# Fitting an antibody Fv to an MpsC domain

The site posed a mixed chemical problem: methionines and leucines that needed covering lay among lysines, arginines and acidic side chains, across helices, a strand and loops. The target was a Na+-translocating membrane potential-generating system MpsC domain-containing protein from Thermoanaerobacteraceae, possibly just one domain of it. Structures and outcomes came from comparing computer-predicted interfaces, and nothing was measured.

Target: MKGMLESKINEEMIKITKEAIGRGAEAAKTRICEDMIIVRLSKSLTHEERQIISTAEGKRLVKELRQLLDEILKPKFTEMIMRLTGCQVVGIYRDINPEKGEYVYLFILDKNLEEDLKSR

Starting Fv: VH: QVQLQQSGPEVVKPGASVKMSCKASGYTFTKYAMHWVRQKPGQGLDWIGYINPYQDLSDYDEKFKGKATLTSDTSTSTAYMELSSLRSEDTAVYYCARINKYRGLVIGFAYWGQGTLVTVSS VL: DIVMTQSPDSLAVSLGERVTMNCKSSQSFDYSDDGDSFLAWYQQKPGQSPKLLIYWASTRASGVPDRFSGSGSGTDFTLTISSVQAEDVAVYYCQQYESGYTFGGGTKLEIK

Folding the sequences together gives this model.
């Protein structure tokens, strides 16, 4: 049950990022732990972003761009988590490592989903 | 016991707006989004959108953006849908619905209101 | 957007017959070897609200008679009624909730 739900979240994260910014991540890895959902997106940079990350200024600009895009993505991720888990999202934390093209999301839920999934 | 009680039928003229309600009982209102579904006479079910009363977050299927507005009042455990610029093709029954969960997974729309008939007559 | 296509649009059968109706999605929901698809079936009798019948493609909702069964994975899903009763006259809708919320067009069941 937990692994199946993690896989569905992986697919939806890739789809949402592709729809919103034109190119989704190539891979996603999700872990449900207590009241948290941790998602790592790999190879998530757009073509344009990849062209500029070789410089310190380019890395900074990519990070700033993605932070601004978060306002567009946050409601979409919140809906997806609520749709797949039935939990309210009470916190979202995210960051990007431009050098690795890795994007990390941490969703805080209103209940211990991991424990609920262990219910007989 | 979860119950969703919808407001009574409406007859309106083209161009008018209508606001209908869905009063929830038997659960903590802010724990679940309220969904809305349209059914035109003799036709199937169309998902309209949801309102999440926890964060006052809503979203809509594309064809209902600009037509439907979803709100909620947590003090009365009531969700509302307003339909604007009504036309004859908006004549339908409008349902509110809530998901349920079992063993940590969503099981679909387990709870439905009785529906509100909106008739747009010329 | 995901399209859910139901077939047939309608059918008429005799009491006690076995009925099968189909639901096909435009996008795969992935396979059953790790879990169930987020696919539901609803029954709507004349003049009534829809009623949740099947969830996770194959699990009966509480209070649903065991003559109703769901099966399928990927893109192809089936609702079966093993021995149709008079009270089964309804329109049946499939719905996916893995990516948004999309209903099929419905299959109307009538008794000859």
């Amino acid at each position: 049950m937990k692994g199946m739900l993690e896989s569905k979240i992986n697919e939806e994260m890739i789809k949402i990022t592709k729809e919103a910014i034109g190119r989704g991540a190539e891979a996603a890895k999700t872990r449900i732990c207590e009241d948290m959902i941790i998602v790592r997106l790999s190879k998530s940079l757009t073509h344009e972003e990849r062209q500029i990350i070789s410089t310190a200024e380019g890395k900074r600009l990519v990070k700033e761009l993605r932070q601004l895009l978060d306002e567009i993505l946050k409601p979409k991720f919140t809906e997806m988590i609520m749709r797949l888990t039935g939990c309210q999202v009470v916190g979202i934390y995210r960051d990007i490592n431009p050098e690795k093209g890795e994007y990390v999301y941490l969703f805080i839920l209103d209940k211990n989903l991991e424990e609920d999934l262990k219910s007989r | 016991q979860v119950q969703l009680q919808q407001s009574g039928p409406e007859v309106v003229k083209p161009g008018a707006s209508v606001k209908m309600s869905c009063k929830a009982s038997g659960y903590t209102f802010t724990k679940y989004a309220m969904h809305w579904v349209r059914q035109k006479p003799g036709q199937g079910l169309d998902w309209i959108g949801y309102i999440n009363p926890y964060q006052d977050l809503s979203d809509y299927d594309e064809k209902f953006k600009g037509k439907a507005t979803l709100t909620s009042d947590t003090s009365t455990s009531t969700a509302y849908m307003e339909l604007s610029s009504l036309r004859s093709e908006d004549t339908a029954v409008y349902y509110c619905a809530r998901i349920n969960k079992y063993r940590g997974l969503v099981i679909g729309f387990a709870y439905w209101g009785q529906g509100t008939l909106v008739t747009v007559s010329s | 957007d995901i399209v859910m296509t139901q077939s047939p649009d309608s059918l008429a059968v005799s009491l006690g017959e076995r009925v099968t109706m189909n639901c096909k999605s435009s996008q795969s929901f992935d396979y059953s070897d790790d879990g169930d698809s987020f696919l539901a079936w609803y029954q709507q009798k004349p003049g009534q609200s829809p009623k949740l019948l099947i969830y996770w493609a194959s699990t009966r909702a509480s209070g649903v008679p065991d003559r109703f069964s769901g099966s399928g994975s990927g893109t192809d899903f089936t609702l079966t009624i093993s021995s149709v009763q008079a009270e089964d006259v309804a329109v049946y809708y499939c719905q996916q909730y893995e990516s948004g919320y999309t209903f099929g067009g419905g299959t109307k069941l009538e008794i000859k």

Residues were numbered sequentially along each chain, without an antibody numbering scheme. Each trial was built on and compared with the working design, the best so far.

## Trial 1

Heavy Asn52 to His was paired with light Glu98 to Arg. Asn52, in CDR-H2, lay against target Met82 and hydrogen-bonded to Gln88; Glu98, in CDR-L3, formed a salt bridge with target Lys8. The pair ranked far worse and was dropped. No reliable binding geometry emerged. Arginine beside Lys8 was plausibly repulsive, but the histidine could also have been responsible.

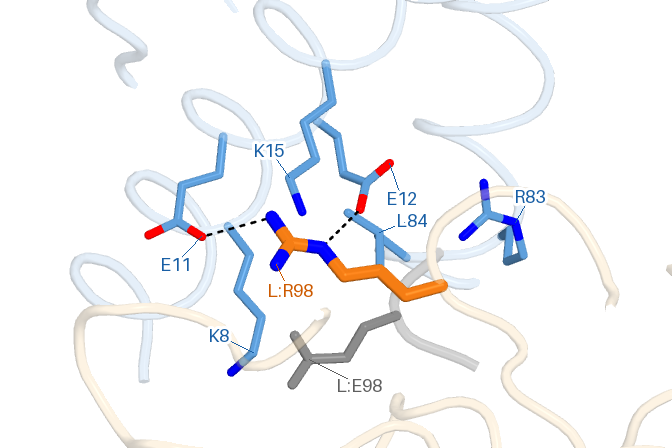
Light Glu98 to Arg near target Lys8, Glu12 and Arg83, with the old side chain gray, the new one orange and target residues blue. Throughout, dashed lines are the polar contacts of just the one model drawn; the text goes by what most predictions agree on, which may be fewer bonds.

## Trial 2

In CDR-L1, light Asp34 to Lys accompanied light Gly35 to Asn. Asp34 had no consistent target contact, and Gly35 only grazed target Met4. The ranking held level, so neither was kept. Asn35 rested on Met4, while Lys34 found no partner, probably explaining why reversing its charge was tolerated.

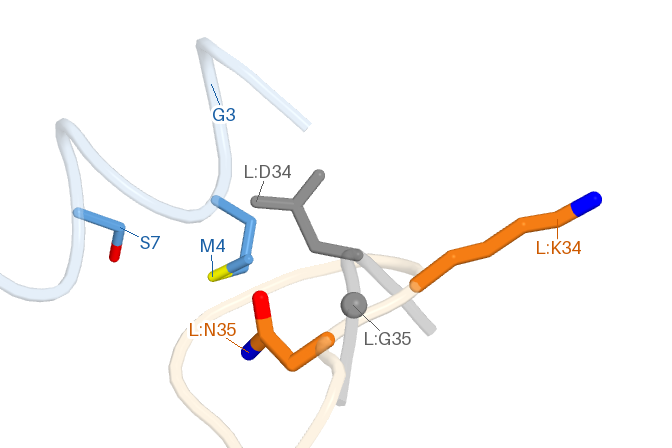
Light Gly35 to Asn and Asp34 to Lys, with target Gly3, Met4 and Ser7.

## Trial 3

Heavy Ile99 to Leu altered a CDR-H3 residue that brushed target Gly86. Predicted binding was essentially unchanged, and isoleucine stayed. Leucine brushed target Arg83 instead, and some CDR-H2 contacts shifted. Neither isomer appeared to engage the target enough to matter.

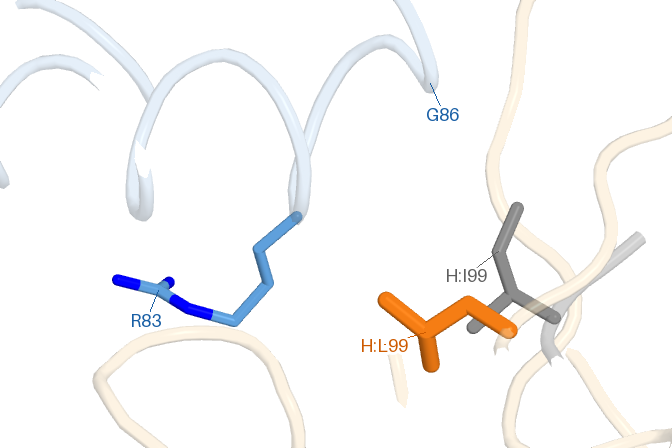
Heavy Ile99 to Leu, with target Arg83 and Gly86.

## Trial 4

Heavy Lys31 to Val replaced a CDR-H1 residue that formed a salt bridge with target Asp110 and a backbone hydrogen bond to Gln88. It ranked about the same and was set aside. Valine kept the backbone bond and lost the salt bridge, suggesting that this charge pair contributed little.

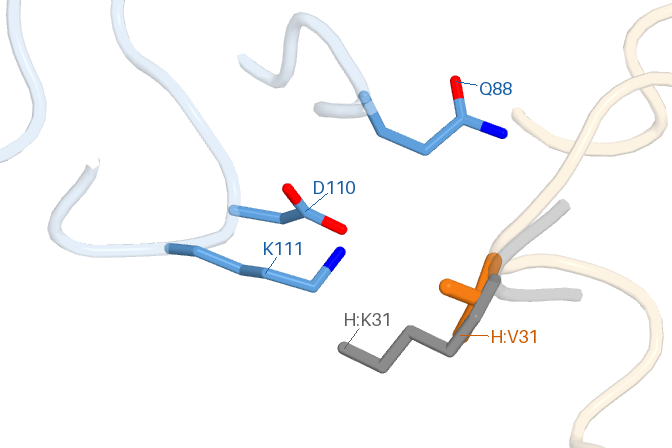
Heavy Lys31 to Val, with target Gln88, Asp110 and Lys111.

## Trial 5

Light Gln27 to Gly removed a CDR-L1 side chain that scarcely reached target Lys15. The ranking showed no real change, and glutamine remained. Glycine made no lasting contact; the position was probably too peripheral to count.

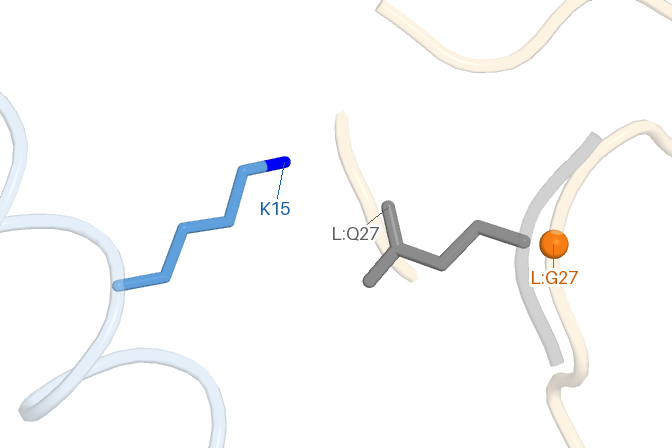
Light Gln27 to Gly, with target Lys15.

## Trial 6

Light Glu98 to Leu replaced the acid that lay along target Lys8, paired with its charge and bonded through its backbone to Arg83. The substitution was predicted to impair binding and was discarded. Leucine preserved the packing and backbone bond, but the salt bridge vanished, as did light Asp36's backbone bond to Lys8. Covering this lysine seemed insufficient without balancing its charge.

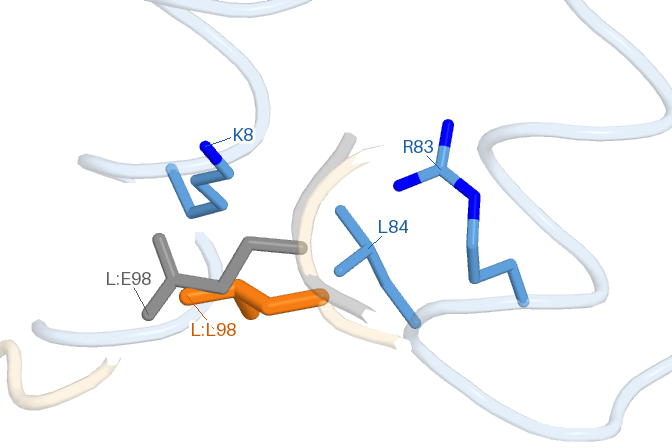
Light Glu98 to Leu, with target Lys8, Arg83 and Leu84.

## Trial 7

Heavy Lys101 to Ser changed a CDR-H3 residue that rested on target Gly86, close to the positive Lys111. This was predicted to improve binding and became the working design. Serine touched target Thr85, Gly86 and Lys111 only lightly, while heavy Val106 gained a backbone-to-backbone hydrogen bond with target Leu84. Removing a long, repelled side chain probably let the loop settle against the target.

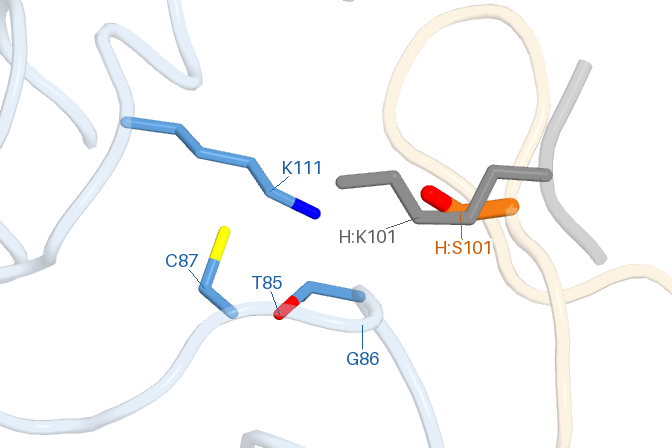
Heavy Lys101 to Ser, with target Thr85, Gly86 and Lys111.

## Trial 8

Light Tyr31 to Phe removed the hydroxyl from a CDR-L1 ring that lay against target Lys8 and Glu11. The variant ranked worse, so tyrosine was retained. Phenylalanine contacted target Met4, Leu5 and Lys8, and light Asp36 lost its backbone bond to Lys8. The hydroxyl may have suited these charged surroundings, though the contacts offered no clear explanation.

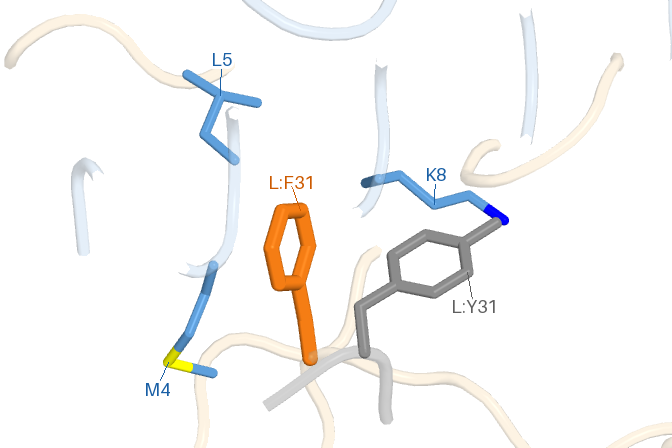
Light Tyr31 to Phe near target Met4, Leu5 and Lys8, with the old binder laid onto the new pose.

## Trial 9

Heavy Val106 to Ser came with light Glu98 to Asp. Val106, in CDR-H3, covered target Arg83, Leu84 and Thr85 and bonded to the Leu84 backbone; Glu98 engaged target Lys8 and Arg83. Together they ranked better, and both entered the working design. Ser106 kept the Leu84 bond and added one to the Arg83 backbone. Asp98 kept the salt bridge and Arg83 bond, adding a backbone hydrogen bond to Lys8. Compact polar side chains seemed to fit well, but neither could be credited alone.

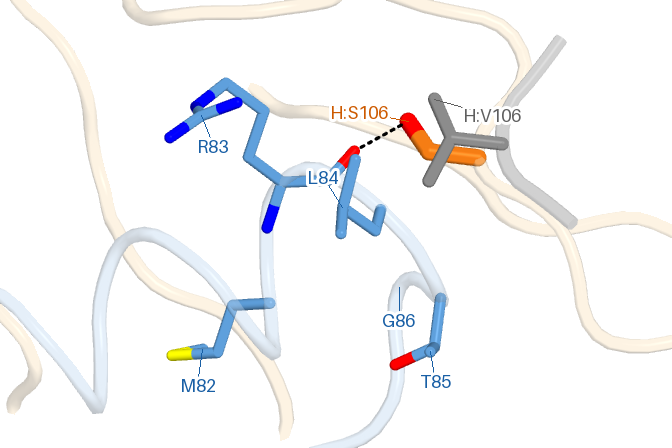
Heavy Val106 to Ser, with target Met82 through Gly86.

## Trial 10

Heavy Gly104 to Leu added bulk where CDR-H3 skimmed target Leu5, Leu84, Thr85, Leu113, Asp116 and Leu117. It was predicted to impair binding severely and was rejected. Leucine pressed against target Cys87, Lys111, Leu113 and Asp116, but heavy Ser101 and Ser106 lost their hydrogen bonds to the backbone of target Thr85 and Leu84, respectively. The large side chain probably wedged the loop away.

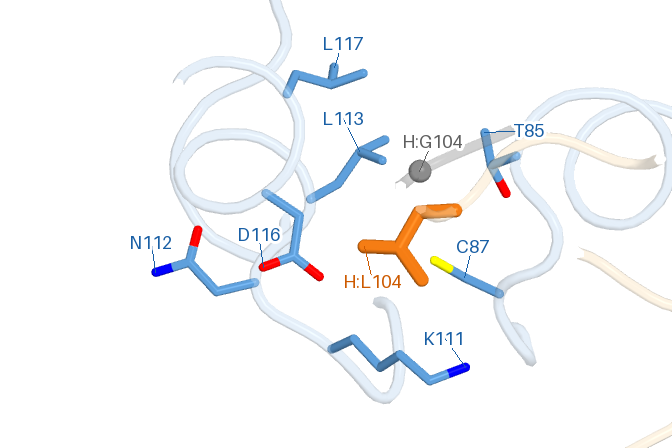
Heavy Gly104 to Leu, with target Cys87, Lys111, Leu113 and Asp116.

## Trial 11

Light Asp33 to Ser removed a charge from a CDR-L1 residue resting on target Met4. The predicted effect was negligible, and aspartate stayed. Serine made the same contact, which apparently needed no charge.

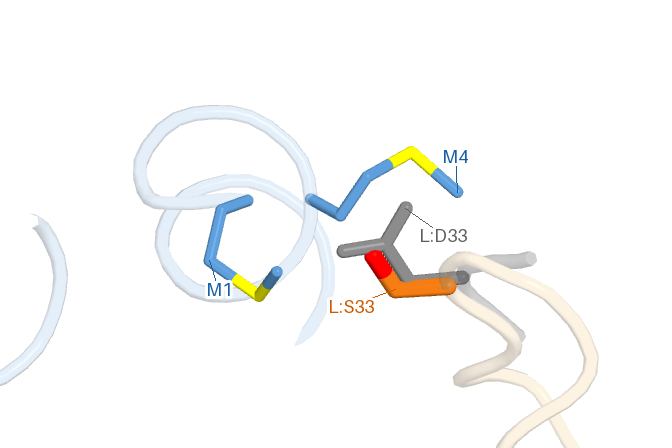
Light Asp33 to Ser, with target Met1 and Met4.

## Trial 12

Light Asp33 to Glu was combined with light Asp36 to Tyr. In the working design, these CDR-L1 residues touched target Met4 and formed a salt bridge with Arg120, respectively. The pair ranked level and was not adopted. Glu33 lost contact, while Tyr36 traded the salt bridge for packing on target Met1. Either these contacts with the target's termini mattered little or the changes offset each other.

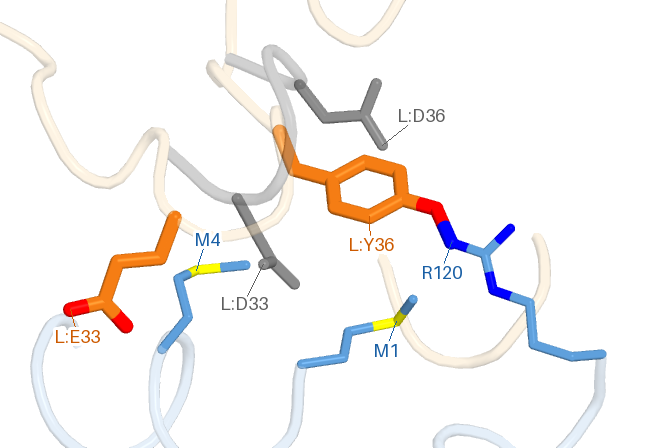
Light Asp36 to Tyr and Asp33 to Glu, with target Met1, Met4 and Arg120.

## Trial 13

Heavy Gly104 to Ser was tried with light Tyr101 to Trp. Gly104 made only glancing contacts; Tyr101, in CDR-L3, lay against target Glu79 and Arg83 and hydrogen-bonded to Glu79. Predicted binding stayed about the same, and neither was carried forward. Ser104 bonded to target Asp116, though heavy Ser101 lost its Thr85 bond. Trp101 kept the Glu79 bond and Arg83 packing, suggesting that another aromatic hydrogen-bond donor could serve.

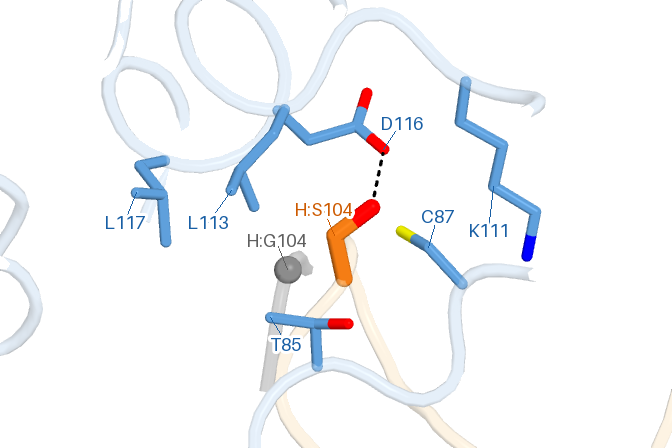
Heavy Gly104 to Ser, with target Thr85, Leu113 and Asp116.

## Trial 14

Light Ser99 to Arg replaced a CDR-L3 residue hydrogen-bonded to target Lys15. The ranking hardly moved, and serine was kept. Arginine lay against Lys15, giving up the bond and bringing like charges together. The added packing may have compensated.

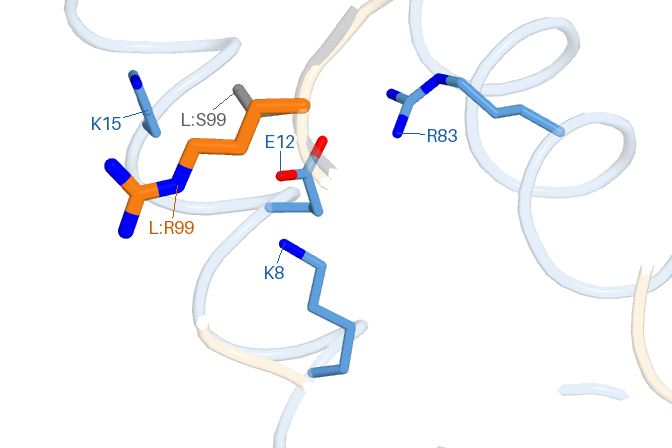
Light Ser99 to Arg, with target Lys8, Glu12 and Lys15.

## Trial 15

Heavy Gly104 to Ala added a methyl where glycine skimmed target Leu113, Asp116 and their neighbors. It ranked alongside the working design, which stood. Alanine contacted target Lys111, Leu113 and Asp116, with a backbone bond to Asp116, while the heavy-chain bonds to Gln88 rearranged. The space seemed to admit alanine or serine, but not leucine.

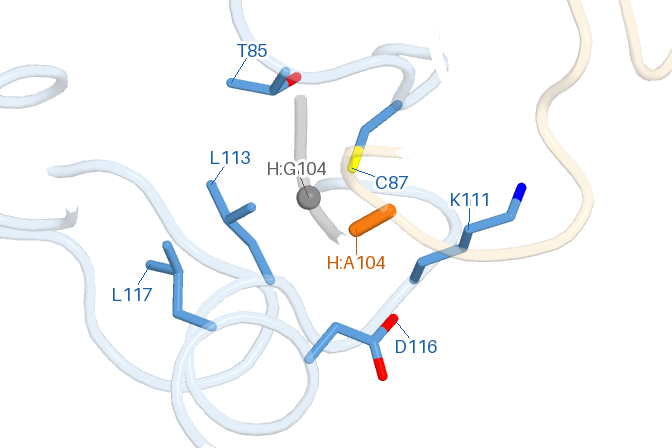
Heavy Gly104 to Ala, with target Lys111, Leu113 and Asp116.

## Trial 16

Light Tyr97 to Asp was joined by light Tyr101 to Lys. Both CDR-L3 rings lay against target Arg83; Tyr97 also bonded to it through its backbone, and Tyr101 bonded to Glu79. The combination ranked far worse and was abandoned. Asp97 retained only the backbone bond, and Lys101 hardly reached Glu79. Nominally complementary charges apparently could not replace the aromatic packing, although the two effects were not separated.

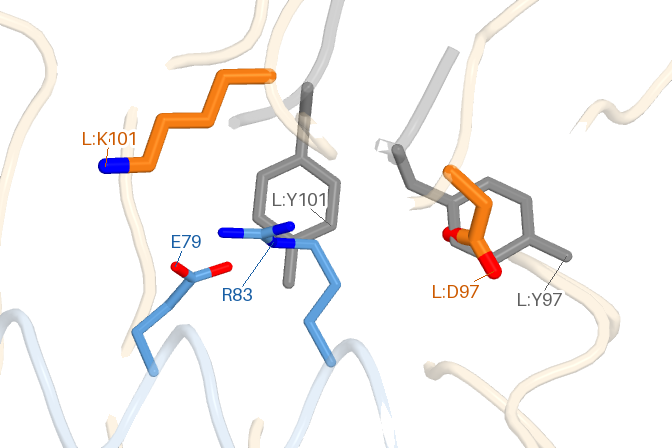
Light Tyr97 to Asp and Tyr101 to Lys, with target Glu79 and Arg83.

## The resulting design

The best design was that of trial 9, carrying heavy Lys101 to Ser, heavy Val106 to Ser and light Glu98 to Asp. It ranked far better than the start, and its interface was predicted with confidence.

Final Fv: VH: QVQLQQSGPEVVKPGASVKMSCKASGYTFTKYAMHWVRQKPGQGLDWIGYINPYQDLSDYDEKFKGKATLTSDTSTSTAYMELSSLRSEDTAVYYCARINSYRGLSIGFAYWGQGTLVTVSS VL: DIVMTQSPDSLAVSLGERVTMNCKSSQSFDYSDDGDSFLAWYQQKPGQSPKLLIYWASTRASGVPDRFSGSGSGTDFTLTISSVQAEDVAVYYCQQYDSGYTFGGGTKLEIK

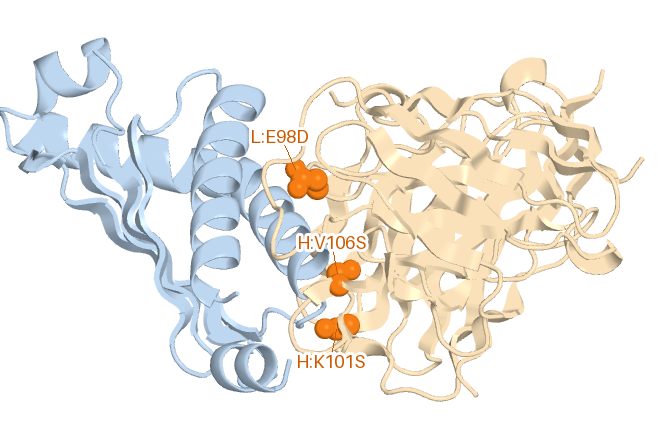
The whole final complex, with the target pale blue, the binder pale orange and side chains that differ from the start as orange spheres.

## What the predictions favored

The target backbone from Arg83 to Thr85 appeared to want close hydrogen-bonding partners, supplied by small serines at heavy 101 and 106. Heavy 104 needed to stay small. Target Lys8 favored an acid at light 98, and tyrosine outranked phenylalanine at light 31. Target Arg83 and Glu79 suited aromatic rings at light 97 and 101, the latter with a hydrogen-bond donor. Heavy Asn52 at target Met82 and Gln88, and heavy Leu105 against target Leu5 and Leu117, also lined the modelled interface, though neither was tested alone.

The predictions argued against bulk at heavy 104, lysine at heavy 101, removing the acid at light 98 and exchanging both CDR-L3 tyrosines for charges. The changes tried at heavy 31 and 99 and light 27, 33 to 36 and 99 made little difference.